# Side-chain swaps in a minibinder against DNA-binding protein HU

The target was DNA-binding protein HU: MNKADLIAKLAPKLNINQDEARVVLNSVLEVITEALVEDKNVRLVDFGTFEVKQRAERMGHNPKTGEKLKIEAKEIVTFKQGKALGEQFIAKPKQKSKAKKKA

The starting minibinder was: SPEDERQHERILMKIFPPVYKVLMKNMGDIKKVLKMLFDLFSPIFGKRVAKKAVERFREKIKAQ

The two are predicted to dock like this:
Amino acid sequence: MNKADLIAKLAPKLNINQDEARVVLNSVLEVITEALVEDKNVRLVDFGTFEVKQRAERMGHNPKTGEKLKIEAKEIVTFKQGKALGEQFIAKPKQKSKAKKKA
Amino acid sequence: SPEDERQHERILMKIFPPVYKVLMKNMGDIKKVLKMLFDLFSPIFGKRVAKKAVERFREKIKAQ
Repeated sequence: MNKADLIAKLAPKLNINQDEARVVLNSVLEVITEALVEDKNVRLVDFGTFEVKQRAERMGHNPKTGEKLKIEAKEIVTFKQGKALGEQFIAKPKQKSKAKKKA
Repeated sequence: SPEDERQHERILMKIFPPVYKVLMKNMGDIKKVLKMLFDLFSPIFGKRVAKKAVERFREKIKAQ
């Protein structure tokens, strides 16, 4: 599923057109990105936690030449799923349990 | 946590202007758009923060 597919699924769910759904999705992603740059984390209790972590500088090798190269230290973004989200993936596949229901 | 809720409110106040602009162009009804903003984001951020953010955004629009 790519971004265009996600927009196409979002639009009818919210009863809006695809141009509107694109703005919604882009705005959410942009602001979450900004919050991660500024605060280094975004905690969404029922969904999960985005966190900026450090990746240390290290030495590697150019896979084509074998030459040693410096892999620069950088920040990376990790996502840890929340409990409620994670429980969606341990259910038995394909059979719709009553637990998935409209509560 | 109060710190998380303050961050979430700040995030929503940044999300709302561009989303509101597009939805208003299509719907033309402030009440419907504000309700949709609440419905869109309350499942992710929680009802309390979403309600606070929508109310704060309503006051911002009213002041413009």

All structures and binding outcomes here were predicted by computer, not measured.

## 1. Asp4→Tyr/Gln7→Arg

Predicted binding after Asp4→Tyr/Gln7→Arg was much weaker than for the starting design, which served as the reference. In the binder's first helix, Asp4 had formed a salt bridge with target Arg43, while Gln7 hydrogen-bonded to target Asp39 and the backbone of Asn41. The variant could not be placed reliably on HU. Tyrosine lacks the charge for that bridge, and arginine may have been too long to replace glutamine.

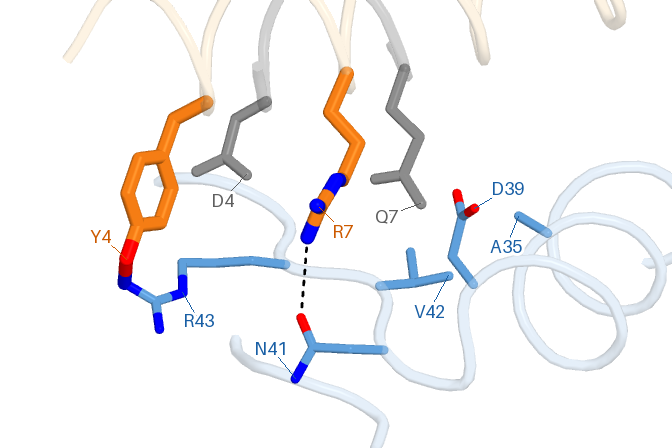
Asp4→Tyr/Gln7→Arg near target Asp39, Asn41 and Arg43, with old side chains in gray, new ones in orange and target residues in blue. Each close-up shows one of several predicted models, with close polar atoms joined by dashes; the description keeps to bonds found in a majority of the models.

## 2. Ile11→Thr/Lys14→Ser

Following Ile11→Thr/Lys14→Ser, computed affinity for HU fell sharply, and no clear binding mode emerged. Binder Ile11 had rested on a hydrophobic patch formed by target Val31, Ala35 and Val42. Binder Lys14 had lain against that same Val31 and paired with target Glu38. Small polar replacements probably left the patch poorly covered, and serine could not supply the charge.

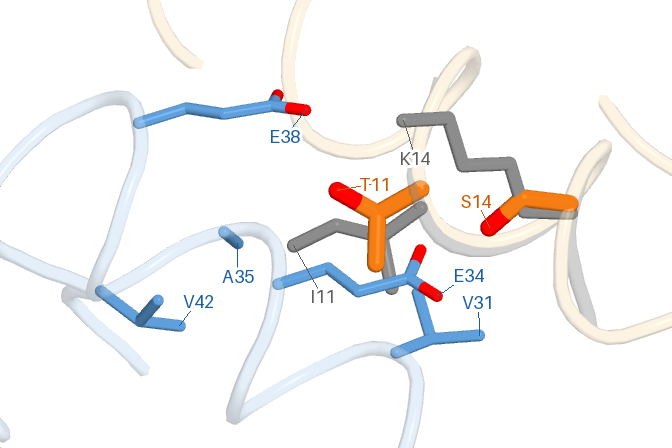
Ile11→Thr/Lys14→Ser laid onto the reference pose, beside target Val31, Ala35, Glu38 and Val42.

## 3. Ile15→Leu/Val19→Arg

Judged against the reference, Ile15→Leu/Val19→Arg greatly diminished predicted binding. Binder Ile15 had contacted Val28 and Val31 on a target helix, and binder Val19 had met target Val24. The variant's position was uncertain. Putting charged arginine against a valine was a plausible cause, although leucine's different branching may also have mattered.

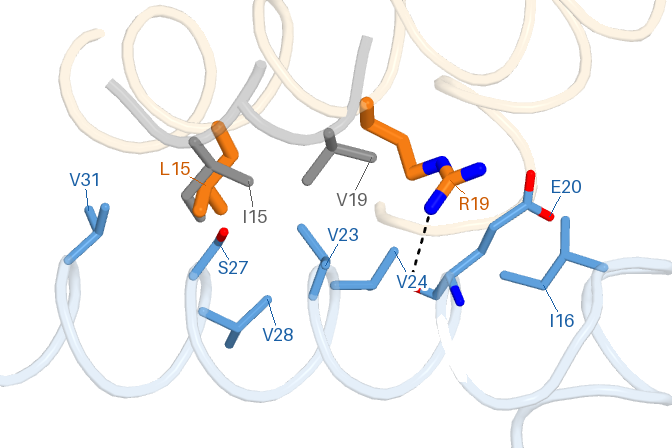
Ile15→Leu/Val19→Arg alongside target Val24, Val28 and Val31.

## 4. Arg10→Tyr/Pro18→Ala

The Arg10→Tyr/Pro18→Ala variant's expected affinity was lower than the reference's. Binder Arg10 had made salt bridges with target Glu38 and Asp39, and binder Pro18 had leaned on target Ser27. No trustworthy complex resulted. Losing a positive charge beside acidic residues could explain the drop, but so could removing a proline that shaped the helix.

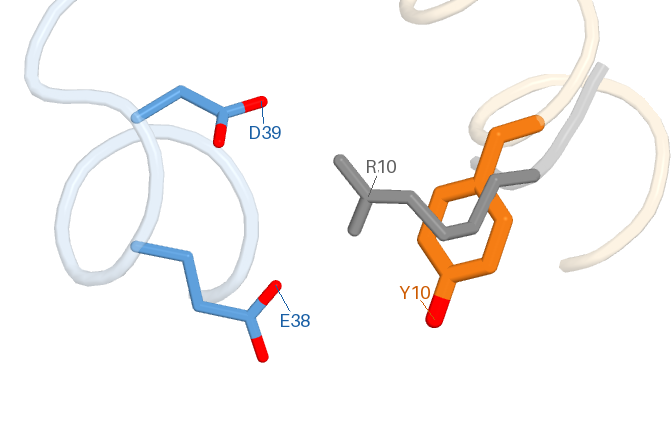
Arg10→Tyr near target Glu38 and Asp39.

## 5. Asn26→Asp/Met27→Leu

Modelled binding after Asn26→Asp/Met27→Leu was about the same, and the reference was retained. Binder Asn26 had hydrogen-bonded to target Glu20. Aspartate still touched that glutamate but brought a like charge close to it, while neither residue at binder position 27 made steady contact with HU. The hydrogen bond therefore seemed dispensable, unless the leucine offset its loss.

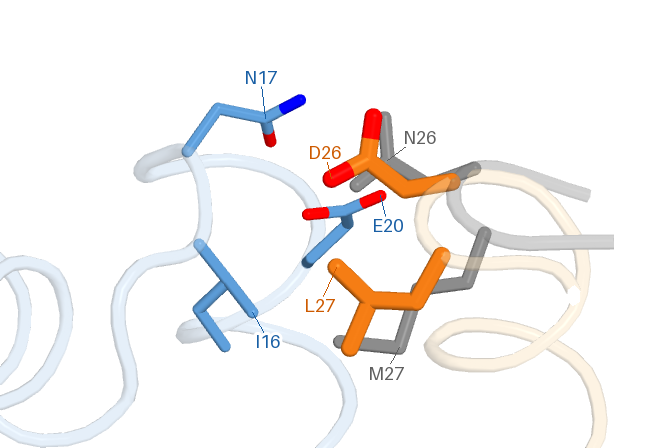
Asn26→Asp/Met27→Leu near target Ile16, Asn17 and Glu20.

## 6. Met36→Trp/Phe45→Tyr

With Met36→Trp/Phe45→Tyr, predicted affinity dropped far below that of the reference. Both swaps lay in the binder's second helix, where Met36 had touched target Leu14 and Phe45 had covered target Leu44. The variant had no dependable pose. Tryptophan's rigid bulk or tyrosine's added hydroxyl may have fitted poorly against these leucines.

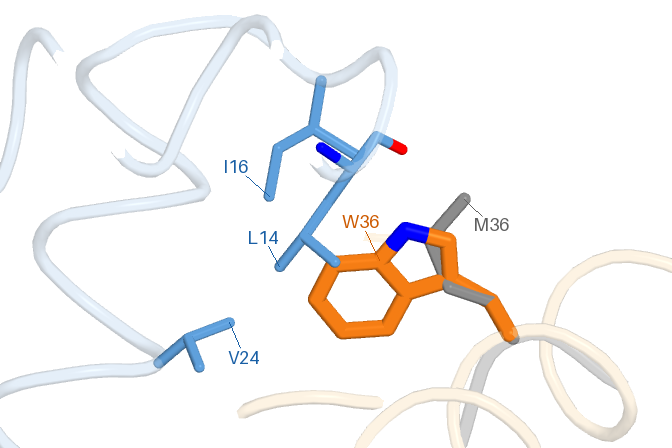
Met36→Trp laid onto the reference pose, beside target Leu14, Ile16 and Val24.

## 7. Ile15→Val/Phe45→Trp

Relative to the reference, Ile15→Val/Phe45→Trp brought a large loss of computed binding and left the binder's placement unresolved. Valine shortened the side chain that had reached target Val28 and Val31, while tryptophan enlarged the ring facing target Leu44. Both swaps stayed hydrophobic, suggesting that shape mattered at one or both sites.

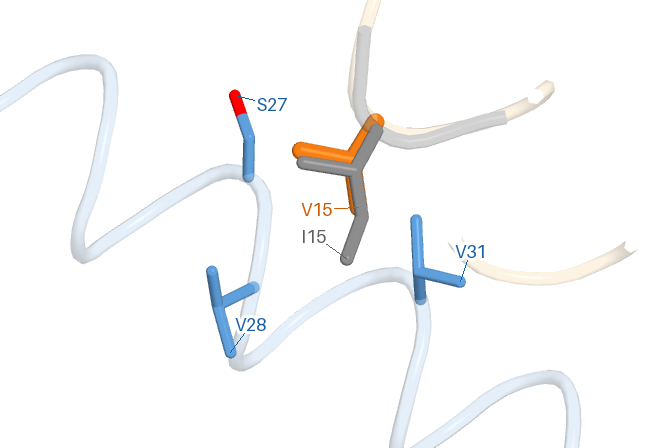
Ile15→Val facing target Ser27, Val28 and Val31.

## 8. Val22→Met/Leu23→Arg

For the Val22→Met/Leu23→Arg variant, predicted affinity was lower than for the reference. Binder Val22 had sat against target Glu20 and Val23, while binder Leu23 only grazed target Ile16. The new contacts could not be established. Methionine may have been a poorer fit than compact valine, or arginine's charge may have been unwelcome beside isoleucine.

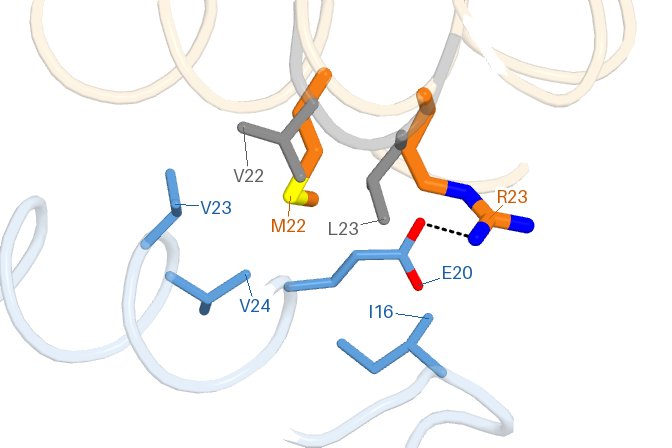
Val22→Met/Leu23→Arg near target Ile16, Glu20 and Val23.

## 9. Val22→Ile/Leu23→Tyr

Predicted binding after Val22→Ile/Leu23→Tyr was stronger, and this variant became the reference. Binder Ile22 kept valine's contacts with target Glu20 and Val23. Where leucine had just brushed target Ile16, binder Tyr23 nestled against it and hydrogen-bonded to the backbone of target Leu14. Farther away, binder Lys14 gained a salt bridge with target Glu34.

Tyrosine plausibly suited this spot because it offered a ring for packing and a polar tip for the backbone, though the swaps arrived together and neither could take sole credit.

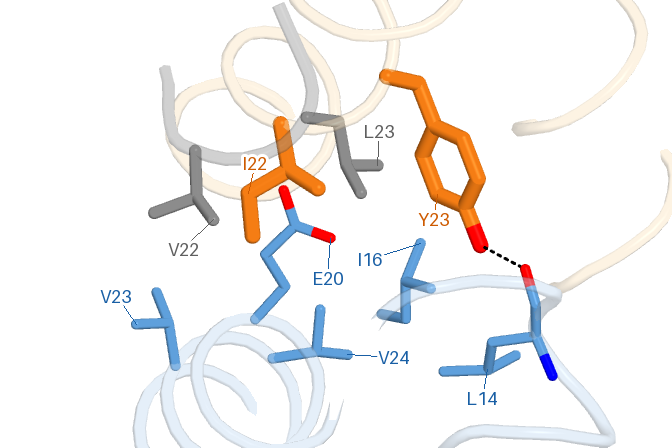
Val22→Ile/Leu23→Tyr beside target Leu14, Ile16, Glu20 and Val23.

## 10. Asp4→Leu/Pro43→Ala

Following Asp4→Leu/Pro43→Ala, modelled affinity decreased relative to the new reference. Binder Leu4 still lay against target Arg43 but could not form aspartate's salt bridge. In the binder's second helix, Ala43 lost proline's faint contact with target Val45 and Asp46, and elsewhere binder Gln7 slipped off target Val42. As with the earlier tyrosine at position 4, the missing negative charge was a likely contributor.

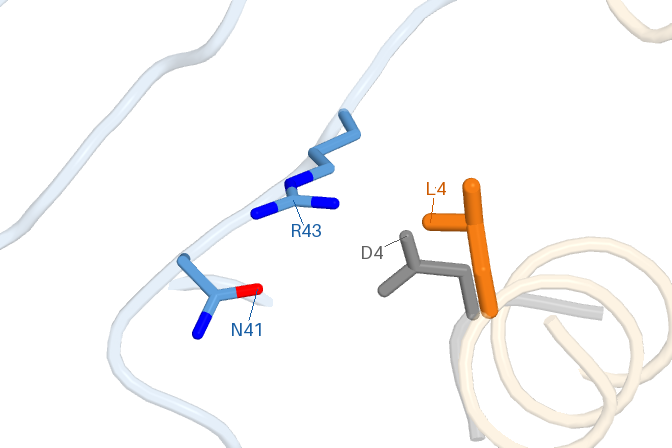
Asp4→Leu near target Asn41 and Arg43.

## 11. His8→Asn/Ile22→Val

Judged against the reference, His8→Asn/Ile22→Val diminished expected binding. Binder Asn8 preserved histidine's hydrogen bond to the backbone of target Arg43. The restored Val22 touched target Ile16 and Glu20 rather than Glu20 and Val23, and binder Lys14 lost its bridge to target Glu34. Since Tyr23 was still present, isoleucine may have contributed to the earlier gain, although the swap at position 8 clouded that inference.

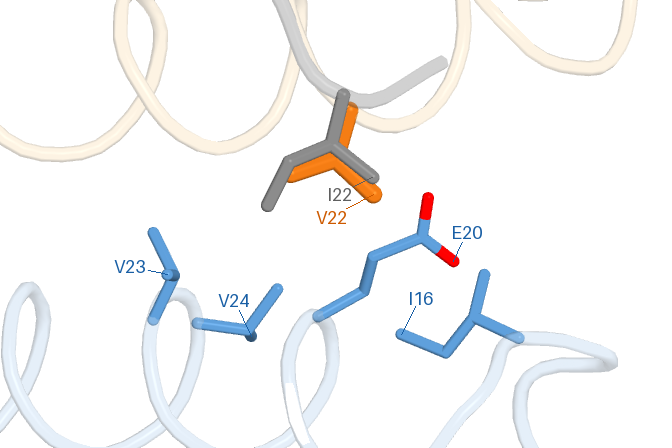
Ile22→Val near target Ile16, Glu20 and Val23.

## 12. Gln7→Glu/Ile22→Tyr

The Gln7→Glu/Ile22→Tyr variant's computed affinity was far lower than the reference's, with no convincing pose. Binder Gln7 had hydrogen-bonded to target Asp39 and the Asn41 backbone while touching Val42. Glutamate has a similar shape, but loses the amide donor and could repel that aspartate. Tyrosine may also have been too large for binder Ile22's place against target Glu20 and Val23.

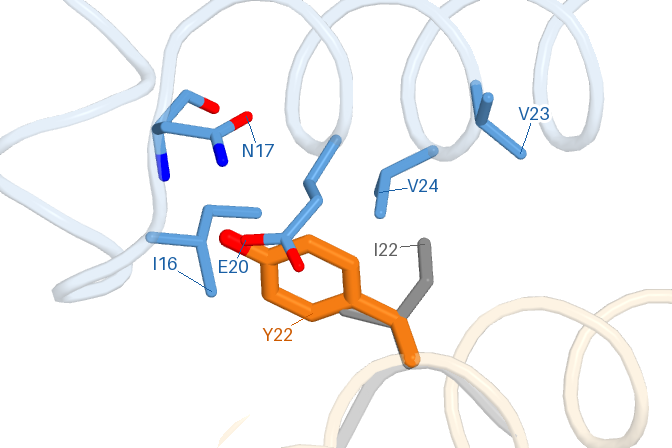
Gln7→Glu's partner swap, Ile22→Tyr, laid onto the reference pose near target Glu20 and Val23.

## 13. Arg10→Tyr/Ile11→Trp

Binding after Arg10→Tyr/Ile11→Trp was predicted to be much weaker. In the reference, binder Arg10 paired with target Asp39, and binder Ile11 covered target Val31, Ala35 and Val42. This variant yielded no reliable arrangement. Tyrosine again removed the charge, and tryptophan's broad ring may have overfilled the hydrophobic patch.

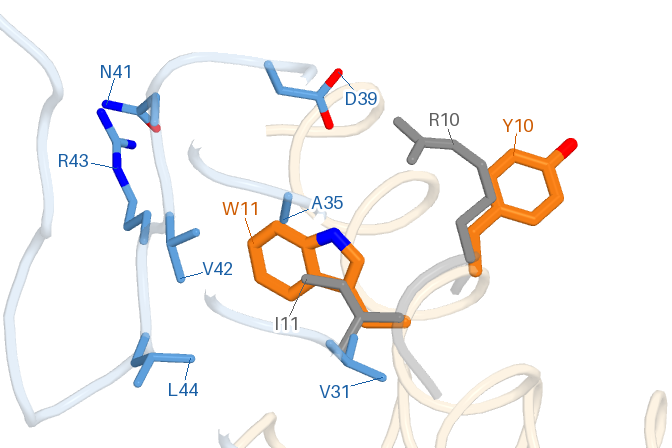
Arg10→Tyr/Ile11→Trp by target Val31, Ala35, Asp39 and Val42.

## 14. Ile15→Arg/Leu40→Ala

Following Ile15→Arg/Leu40→Ala, expected affinity decreased steeply, and the variant's location on HU was unclear. Arginine put a charge where binder Ile15 had met target Val28 and Val31. Alanine removed most of the side chain through which binder Leu40 had reached target Leu14. Either swap could have undermined hydrophobic packing.

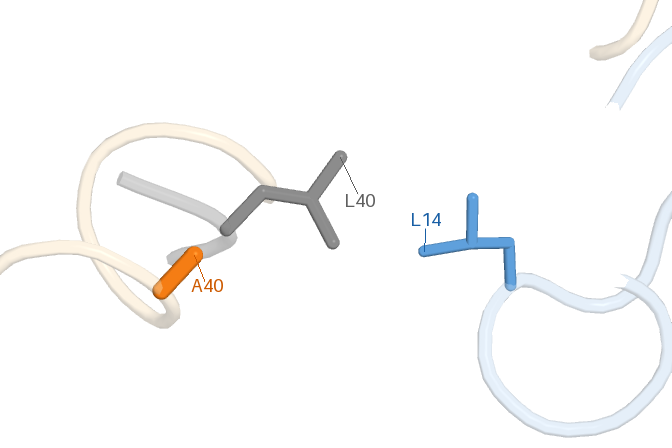
Leu40→Ala laid onto the reference pose, next to target Leu14.

## 15. Lys14→Asn/Tyr23→His

Compared with the reference, Lys14→Asn/Tyr23→His greatly reduced modelled binding, leaving no credible pose. Binder Lys14 had touched target Val31 and paired with Glu34, a combination that short, neutral asparagine could hardly reproduce. Histidine kept a ring at binder position 23, but may have lacked tyrosine's reach to the backbone of target Leu14.

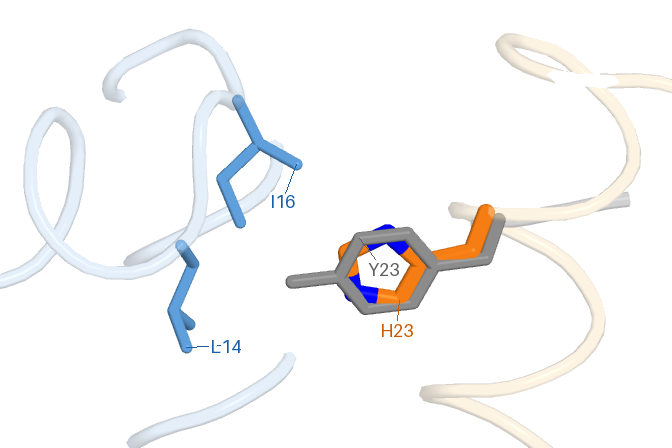
Tyr23→His beside target Leu14 and Ile16.

## 16. Lys14→Tyr/Tyr23→Ile

The Lys14→Tyr/Tyr23→Ile variant's predicted affinity was also far below the reference's, and its contacts could not be assigned. Tyrosine at binder position 14 offered no charge for target Glu34, and isoleucine at position 23 had no hydroxyl for the backbone of target Leu14. Both side chains could in principle pack against HU, so nonpolar surface alone was apparently insufficient.

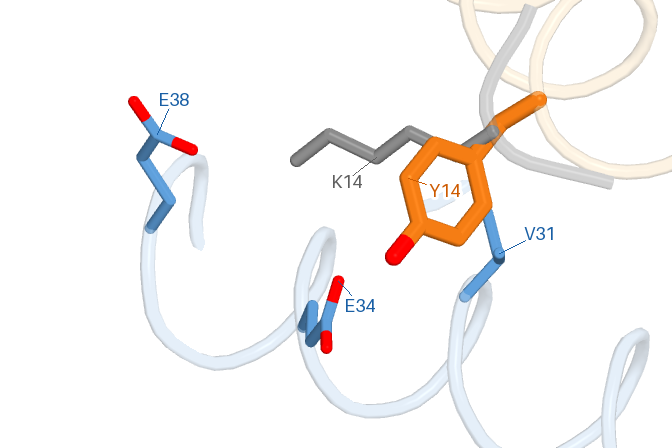
Lys14→Tyr near target Val31, Glu34 and Glu38.

## 17. Leu40→Phe/Phe45→Ser

Computed binding after Leu40→Phe/Phe45→Ser was weaker. Binder Phe40 maintained leucine's contact with target Leu14. Binder Ser45, however, made no steady contact where phenylalanine had covered target Leu44, and neighboring binder Ile44 lost its hold on that leucine too. Uncovering target Leu44 was the likelier cause, though the swaps were not tested separately.

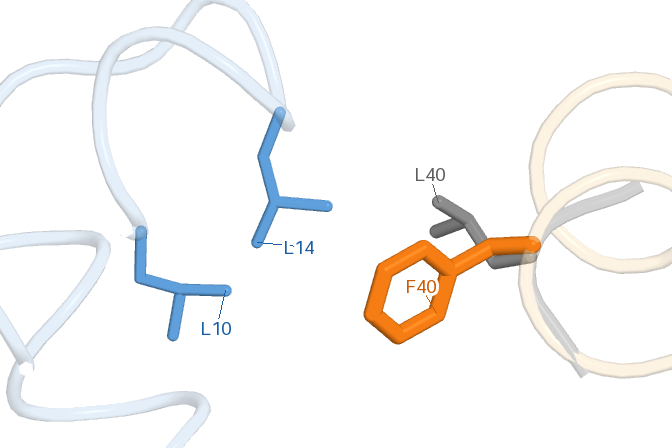
Leu40→Phe near target Leu10 and Leu14.

## 18. Ile11→Met/Glu55→Lys

Following Ile11→Met/Glu55→Lys, predicted affinity rose substantially, and this variant became the reference. Binder Met11 retained isoleucine's contacts with target Val31, Ala35 and Val42 and also reached Ile32. Binder Gln7 stopped touching target Val42, evidently a tolerable loss. Position 55, in the binder's third helix, made no steady contact with HU before or after.

Methionine's long, flexible chain may have followed the patch better than small, polar threonine or bulky tryptophan could. An indirect contribution from Lys55 remained possible.

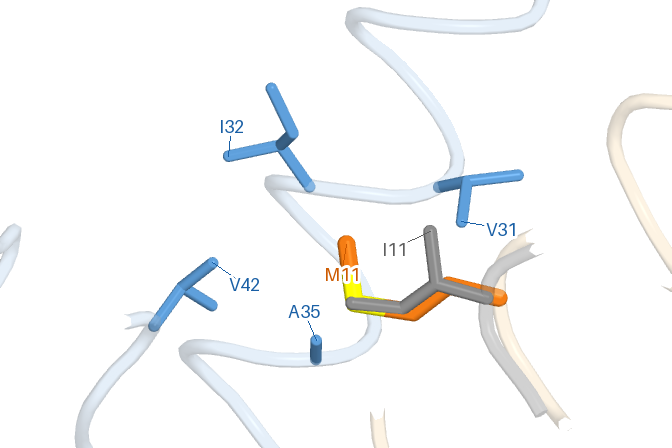
Ile11→Met against target Val31, Ile32, Ala35 and Val42.

## The final design

The best design carried Ile11→Met/Val22→Ile/Leu23→Tyr/Glu55→Lys. It was predicted to bind far better than the starting minibinder, with a confidently modelled interface.

Its sequence was: SPEDERQHERMLMKIFPPVYKIYMKNMGDIKKVLKMLFDLFSPIFGKRVAKKAVKRFREKIKAQ

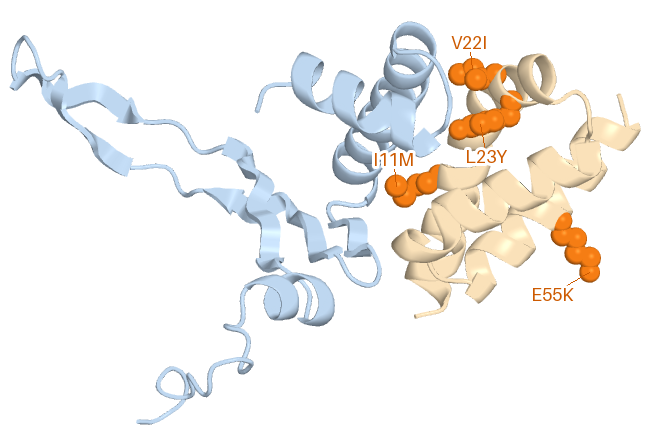
The final complex, with HU in pale blue, the binder in pale orange and side chains that differ from the start as orange spheres.

## What HU wants from a binder

The predictions favored closely fitted hydrophobic side chains along the binder's first helix: flexible Met11 on target Val31, Ile32, Ala35 and Val42, Ile15 on target Val28 and Val31, Val19 on target Val24, and Ile22 on target Glu20 and Val23. Binder Tyr23 added a ring against target Ile16 and a hydrogen bond to the Leu14 backbone. From the second helix, binder Leu40 met target Leu14, Phe41 met target Val28, and Ile44 and Phe45 covered target Leu44.

Around this core, the predictions favored complementary charges: binder Asp4 for target Arg43, Arg10 for target Asp39, and Lys14 for target Glu34. Neutral binder Gln7 hydrogen-bonded to target Asp39 and the Asn41 backbone, and binder His8 to the backbone of target Arg43.

Because swaps came in pairs, these preferences were inferences about individual positions. Taken together, the predictions argued against removing those charges, placing arginine against the target's valines, shrinking the hydrophobic anchors, or crowding binder positions 11, 22, 36 and 45 with larger aromatic rings.